User: The target is small ribosomal subunit protein bS6: MKENKIKYQIVVVLDPKVEKKEVFIDKIGDFIDGMGAKVAKKENLGTKELAYEIKENNKADFWILNVESEKNLKFNDFNVFLNREVNVIRYLILK
The starting binder is a nanobody: QLQLVESGGGLVQAGGSLRLSCTASGSVWLIGWFRQGPGKEREFVAVIFDFAPLRYYVDSVKGRFTISRDNAKNTLYLQMNSLKSEDTAVYYCAAGSERNSNKAYWGKGTRVTVSS

Predicted starting complex, target first:
Amino acid sequence: MKENKIKYQIVVVLDPKVEKKEVFIDKIGDFIDGMGAKVAKKENLGTKELAYEIKENNKADFWILNVESEKNLKFNDFNVFLNREVNVIRYLILK
Amino acid sequence: QLQLVESGGGLVQAGGSLRLSCTASGSVWLIGWFRQGPGKEREFVAVIFDFAPLRYYVDSVKGRFTISRDNAKNTLYLQMNSLKSEDTAVYYCAAGSERNSNKAYWGKGTRVTVSS
Repeated sequence: MKENKIKYQIVVVLDPKVEKKEVFIDKIGDFIDGMGAKVAKKENLGTKELAYEIKENNKADFWILNVESEKNLKFNDFNVFLNREVNVIRYLILK
Repeated sequence: QLQLVESGGGLVQAGGSLRLSCTASGSVWLIGWFRQGPGKEREFVAVIFDFAPLRYYVDSVKGRFTISRDNAKNTLYLQMNSLKSEDTAVYYCAAGSERNSNKAYWGKGTRVTVSS
């Protein structure tokens, strides 16, 4: 019966060539759901030029996922999941 | 070893302004501001991406706060205008390491108190 929610923001930087970017973001959302949390809001900040190349890209598509949880989350498995995704150039978990 | 030092906090009346500064001792790939109000969890405020011309703000501060960076001084700024009592918090700057995207370095914080 806990009413306080713990909030995280997750920045996801995608390869600009990903087709159906929202479908891929939903895949990430499904993983988060399996962690016992939910994506309360997702924001696409658009495709932006990079100040330097990252994984041979000079542009990237930026997303912010607002995540809510009743418990503190452990991100070890999430990190393994995202580190294996070739479409993810970078990510950051804002705790 | 990366060190982050915040400054610029203080007491200000509602409607007023403050400018926070954060000086980093080395190269960072992401830097941002977080805050923790009395009895609350720490929350995200603003981030500036070092690899793109992009700034992102939590909705509650959009239009009132501006994040900026002076690369020559290795310093991050948070200009806070139209301050409200709910902005009262300890403000922390944070940076990510290039080696590991989930490892964060934190400053010790600077207190901002907004009186009505």
Where do they meet?

Model: Mostly on the target's strands, where hydrophobic V11, V13, L45, F62, I64, L92 and L94 lie among charged residues such as E43 and R90. A target loop adds L50, A51, Y52 and I54. Numbering is sequential along each chain, with no antibody scheme. All structures and binding outcomes here are predictions, with no measurements behind them.

User: Briefly, what do binder mutations A52D, P53V and Y56E do to binding?

Model: They greatly impair predicted binding. Originally, A52 rests on target F62, P53 grazes target E49, and Y56 hydrogen-bonds to target E43 while covering L45 and I64. The mutant has no reliable pose. Glutamate may repel E43, but its effect is not isolated.

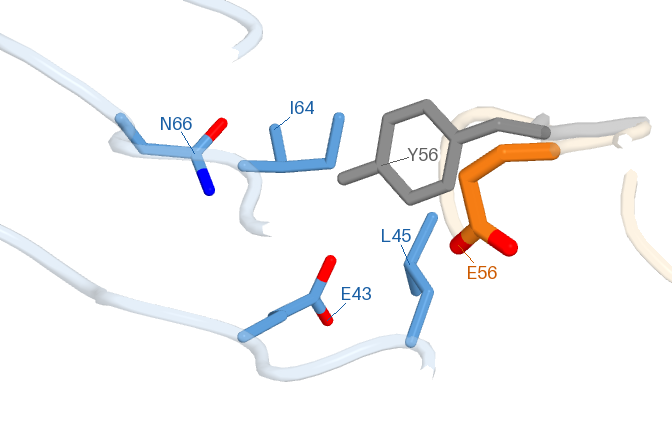
Y56E overlaid on the earlier pose, with the old side chain gray, the new one orange, and target E43, L45, I64 and N66 blue. These views use one predicted model apiece and draw its polar contacts as dashes; a bond that most other predictions lack is treated as absent in the text.

User: Summarise the binding consequence of F51W, L54D and Y56R.

Model: Sharply reduced binding is predicted. F51 lies against target V13, Y52, I54, F62 and R90, and L54 against target L45, K48 and F62. The mutant cannot be placed confidently, perhaps because extra bulk and charge suit this largely nonpolar surface poorly.

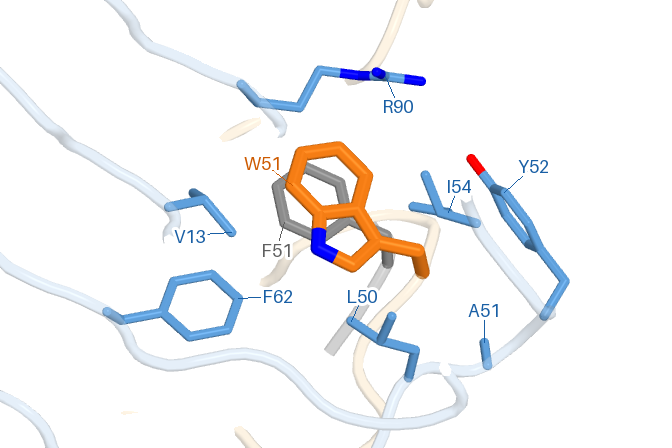
F51W with target V13, Y52, I54, F62 and R90.

User: What happens to affinity with A52N alone?

Model: Predicted affinity falls. Alanine's methyl group meets target F62, whereas asparagine yields no dependable pose. A larger, polar group probably fits badly beside that ring.

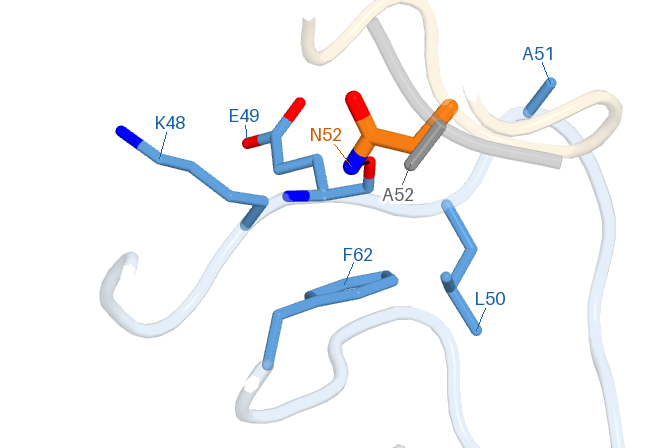
A52N beside target K48, E49 and F62.

User: And S101M?

Model: It impairs computed binding. Serine only brushes target Y91 and L92, and methionine leaves the pose uncertain. Such faint contacts do not explain the loss.

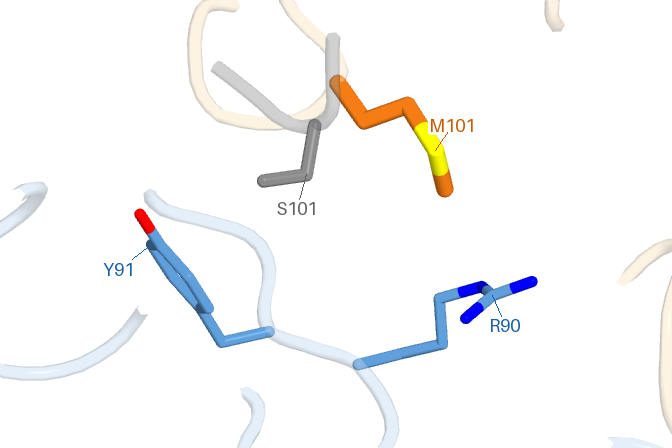
S101M near target R90 and Y91.

User: What is the consequence of L30N, F51M and Y56N?

Model: Much reduced binding is expected. Gone are a leucine skimming target L92 and two rings, one against target Y52 and F62, the other against target L45 and I64. No trustworthy pose emerges, plausibly because so much hydrophobic surface is lost.

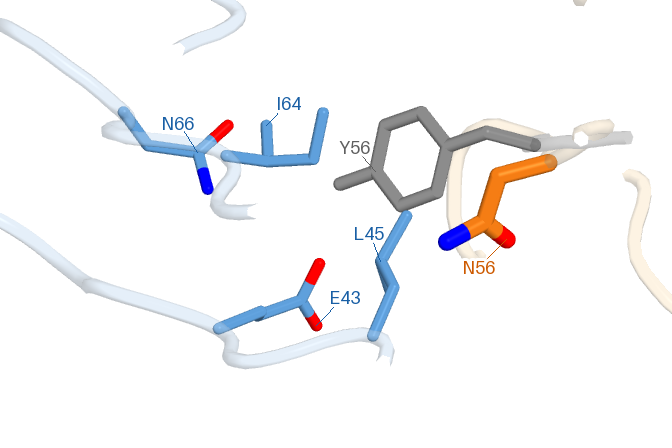
Y56N overlaid on the earlier pose, with target E43, L45 and I64.

User: What happens to affinity with Y56L, S101M and N102Y?

Model: Predicted affinity holds about steady, so the start remains the best design so far. The pose shifts: L56 keeps target I64 but loses E43 and L45, while M101 and Y102 settle on target L92 and N79. Binder D59 loses its salt bridge to target K41, and binder E41 gains one to target K95. Gains may offset losses.

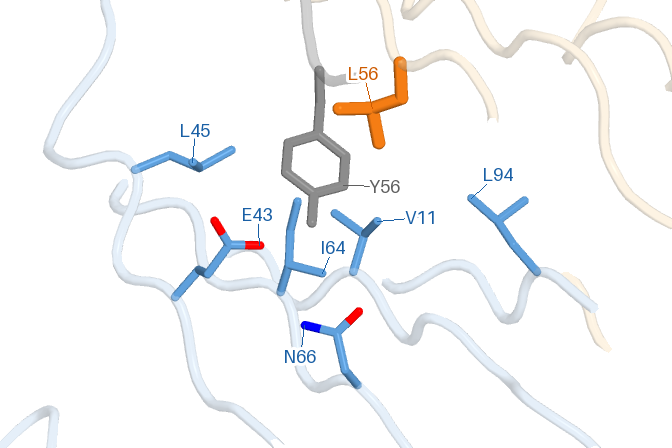
Y56L with target E43, L45, I64 and L94.

User: Briefly, how do F51I, E98D and R99E affect binding?

Model: They greatly improve predicted binding, making this the best design so far. I51 gives up target V13 and R90, adds L50, and keeps Y52, I54, F62 and the backbone hydrogen bond to target A51. Unlike E98, D98 hydrogen-bonds to target Y52 and forms a salt bridge with target R90. Position 99 has no lasting contact either way. The smaller isoleucine may free R90 to pair with aspartate, though no single mutation can be credited.

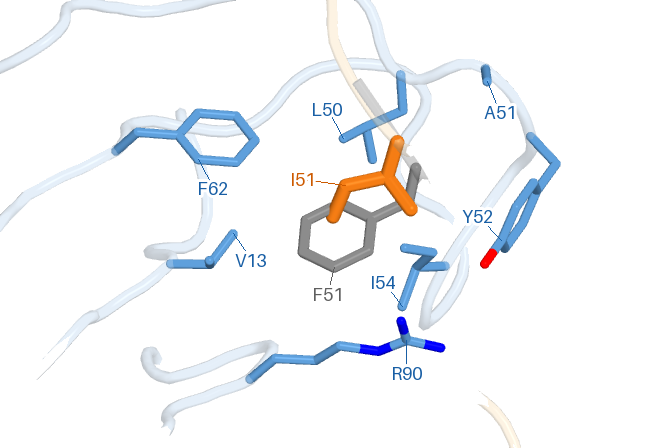
F51I among target L50, A51, Y52, I54, F62 and R90.

User: On that background, summarise I51M, Y56N and S101D.

Model: Modelled binding is much reduced. M51 keeps isoleucine's contacts and reaches target R90, but N56 loses target E43, and D101 loosens serine's contact with R90. Binder D98 also loses its hydrogen bond to target Y52, so disrupted polar contacts may contribute.

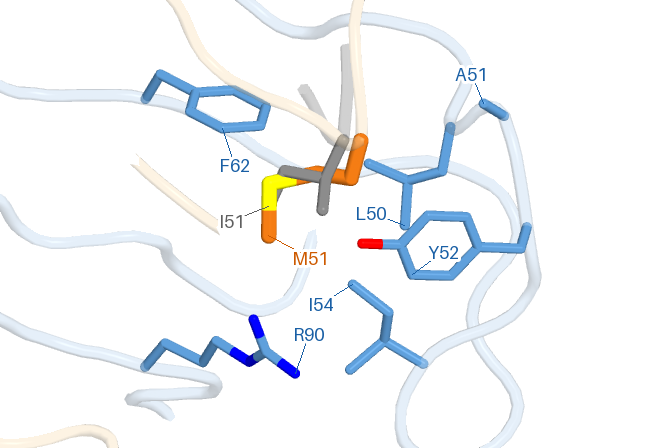
I51M with target L50, Y52, F62 and R90.

User: What happens to affinity when I51L, A95Y and A104V are introduced?

Model: Predicted affinity falls steeply. L51 retains the same partners, V104 adds target L94 to L92, and Y95 loses alanine's faint contact with target L92. These contacts hardly explain the drop; tyrosine might crowd the binder's own structure.

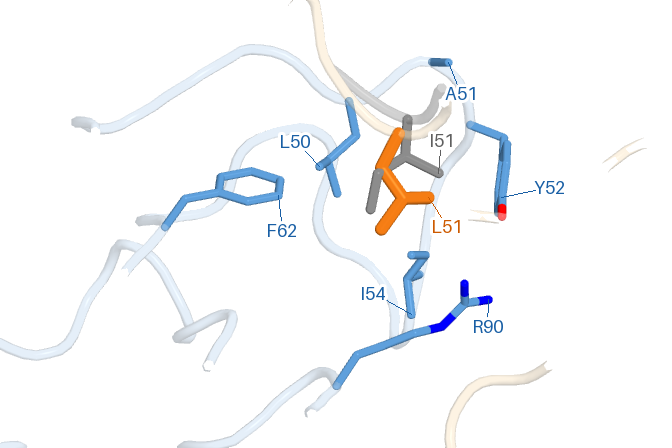
I51L with target L50, Y52, I54 and F62.

User: How about L30P, Y56H and S101D?

Model: They severely impair predicted binding. L30 had covered target V11 and L92, Y56 target E43, L45 and I64, and S101 target R90. The mutant's placement is unresolved. Proline may distort its loop, and histidine may not span tyrosine's patch.

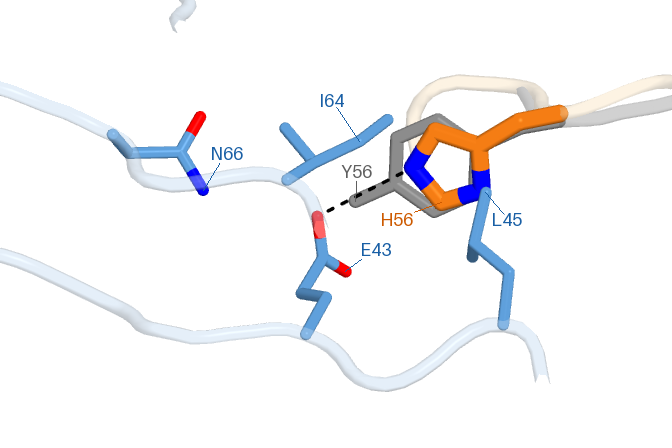
Y56H near target E43, L45 and I64.

User: Summarise the effect of A95V alone.

Model: Strongly reduced binding is predicted. Both residues merely graze target L92, so the contacts offer no explanation. Together with the mutant containing A95Y, this suggests the binder has little room at 95.

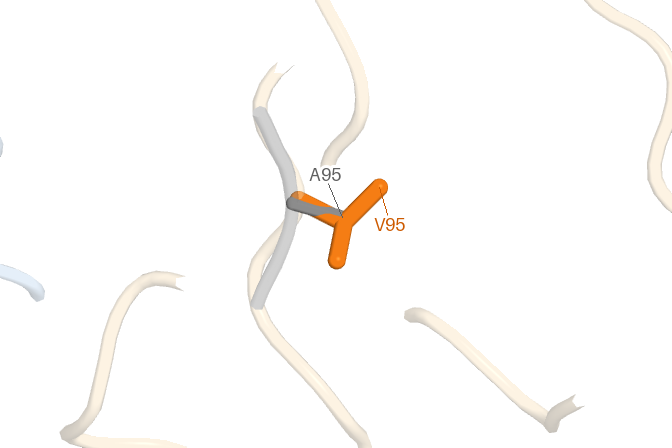
A95V, with no target residue close enough to draw.

User: What happens to affinity with I51W?

Model: Computed affinity falls sharply. Isoleucine nestles among target L50, Y52, I54 and F62, while tryptophan gives no convincing pose. Its double ring is probably too large for that space.

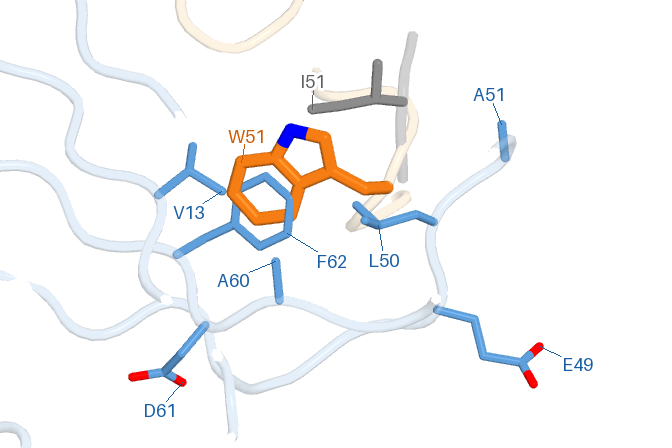
I51W overlaid on the earlier pose, with target V13, L50, A51 and F62.

User: Briefly, S101P and binding?

Model: It improves predicted binding and joins the best design so far. Proline leans on target R90 just as serine does. With no new partner, the benefit may come from stiffening the loop in a suitable shape.

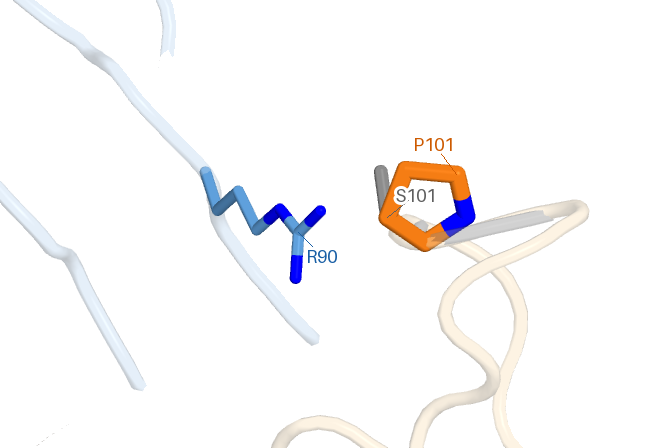
S101P beside target R90.

User: What is the consequence of W29Y, P53N and A104M?

Model: Reduced binding is expected. W29 spans target V11, V13, R90, Y91 and L92, but tyrosine keeps only R90. N53 loses light contact with target K48 and E49, while M104 adds target L94 to L92. Losing tryptophan's broad face probably outweighs the gains.

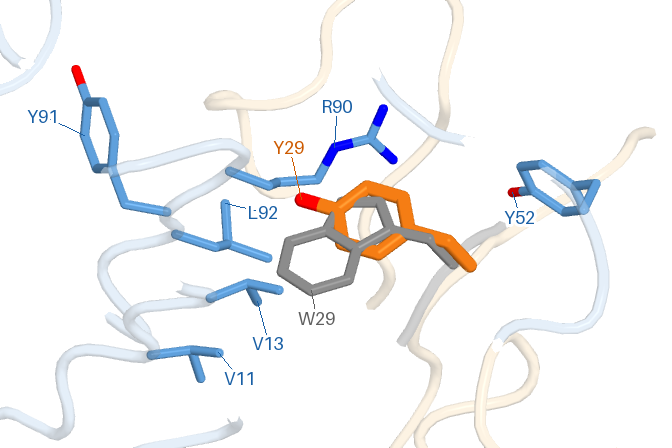
W29Y with target V11, V13, R90, Y91 and L92.

User: How does affinity respond to Y56I, G96E and N102F?

Model: Predicted affinity falls a long way. In a shifted pose, I56 trades target E43 and L45 for L94, keeping I64. E96 loses glycine's slight contact with target L92, and F102 gains target N79 but loses a hydrogen bond to the backbone of target Y91. Binder W29 also leaves target V11, V13 and R90, which may be especially costly.

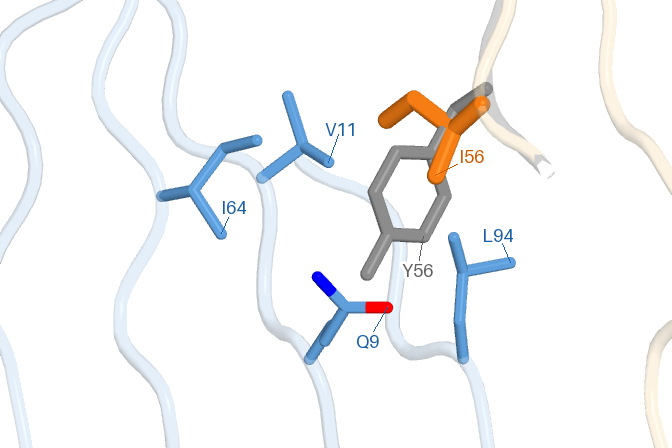
Y56I with the old binder overlaid on the new pose, near target Q9, V11, I64 and L94.

User: What do P53D, R55S and D98E do to binding?

Model: They have essentially no predicted effect and are not kept. Position 53 stays marginal and 55 still has no stable contact. E98 preserves aspartate's bonds to target Y52 and R90, suggesting that either acid serves in this background.

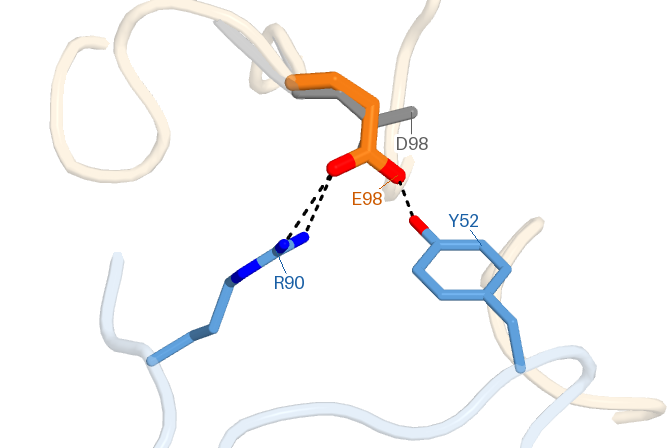
D98E with target Y52 and R90.

User: Summarise the consequence of I31M, D50W and N102T.

Model: Enhanced binding is predicted, and all three enter the best design so far. Position 31 still has no steady partner, and 50 still only skims target A51. T102 stays against target Y91 but loses the hydrogen bond to its backbone. Binder F34 gains target K95, while binder W106 loses target L94. These changes do not clearly explain the gain.

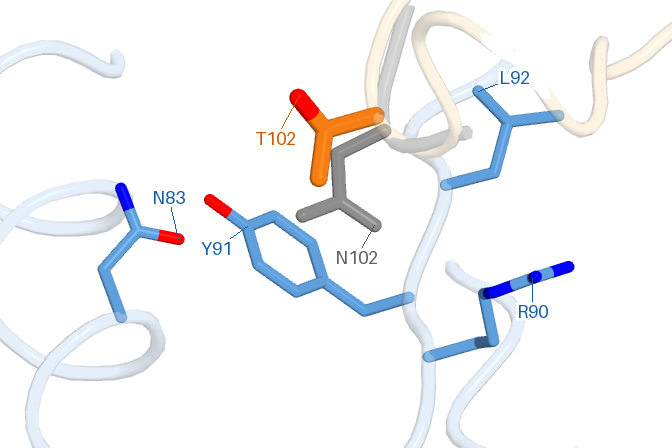
N102T near target N83, R90, Y91 and L92.

User: What happens to affinity with Y56R, A94W and T102Y?

Model: Modelled affinity falls. R56 keeps target L45 and I64 but loses E43, despite their opposite charges. W94 turns a faint contact into packing against target L92 and L94, and Y102 stays on target Y91. Binder L30 loses target L92 and binder W106 shifts from target K95 to L94, so added bulk may displace existing contacts.

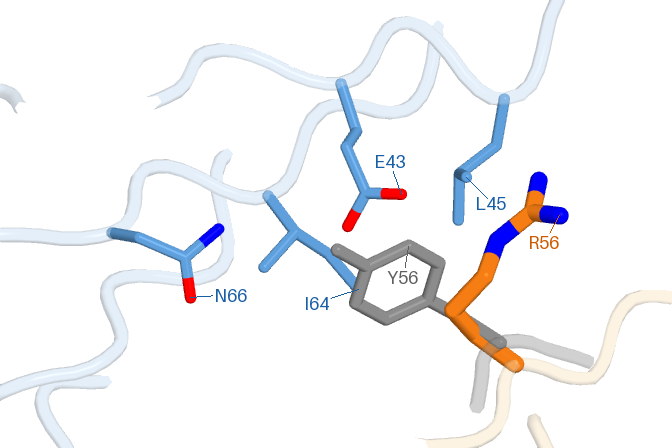
Y56R with target E43, L45 and I64.

User: Briefly, how do A52M, Y56V and P101I affect binding?

Model: They greatly impair predicted binding. M52 adds target K48 to F62, V56 keeps target L45 and I64 but loses E43, and I101 remains on target R90. Crowding at 52, shorter reach at 56 and a looser loop could each contribute.

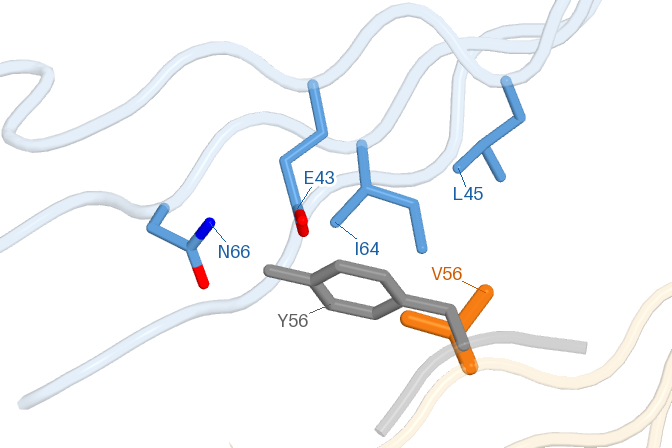
Y56V with target E43, L45 and I64.

User: Which design comes out best overall?

Model: The one carrying I31M, D50W, F51I, E98D, R99E, S101P and N102T. It has a confidently modelled interface and is predicted to bind far better than the start.
Its sequence is: QLQLVESGGGLVQAGGSLRLSCTASGSVWLMGWFRQGPGKEREFVAVIFWIAPLRYYVDSVKGRFTISRDNAKNTLYLQMNSLKSEDTAVYYCAAGSDENPTKAYWGKGTRVTVSS

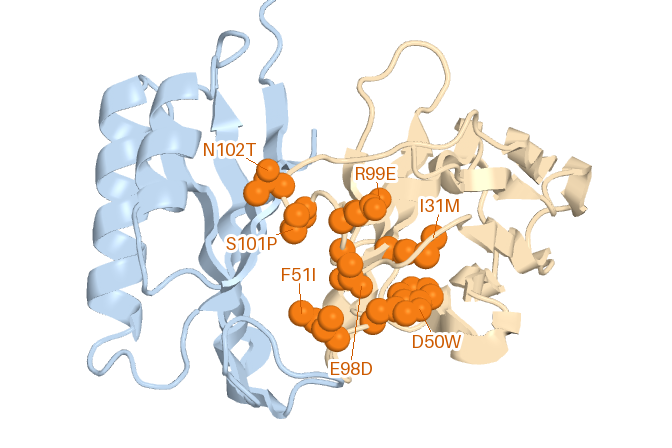
The final complex, with the target pale blue, the binder pale orange and side chains that differ from the start as orange spheres.

User: What does this target want from a binder?

Model: The predictions favor hydrophobic coverage with carefully sized side chains. Binder W29 and L30 cover target V11 and L92, while binder F49, I51, A52 and L54 surround target F62. The favored arrangement has a broad ring at 29, alanine at 52, and isoleucine at 51, whose backbone bonds to target A51. Tyrosine at 56 spans target E43, L45 and I64. Nearly every mutant replacing it fares worse, though none changes it alone.

Around that core, the predictions favor an acid at 98 that reaches target Y52 and R90, and proline at 101 against R90. Binder F34, R42 and W106 meet target K95.

They argue against tryptophan at 51 and enlarging the alanines at 52 or 95. Less certainly, since those mutations come in groups, they also disfavor shrinking W29 or putting charged or small polar side chains at 30, 54 and 56.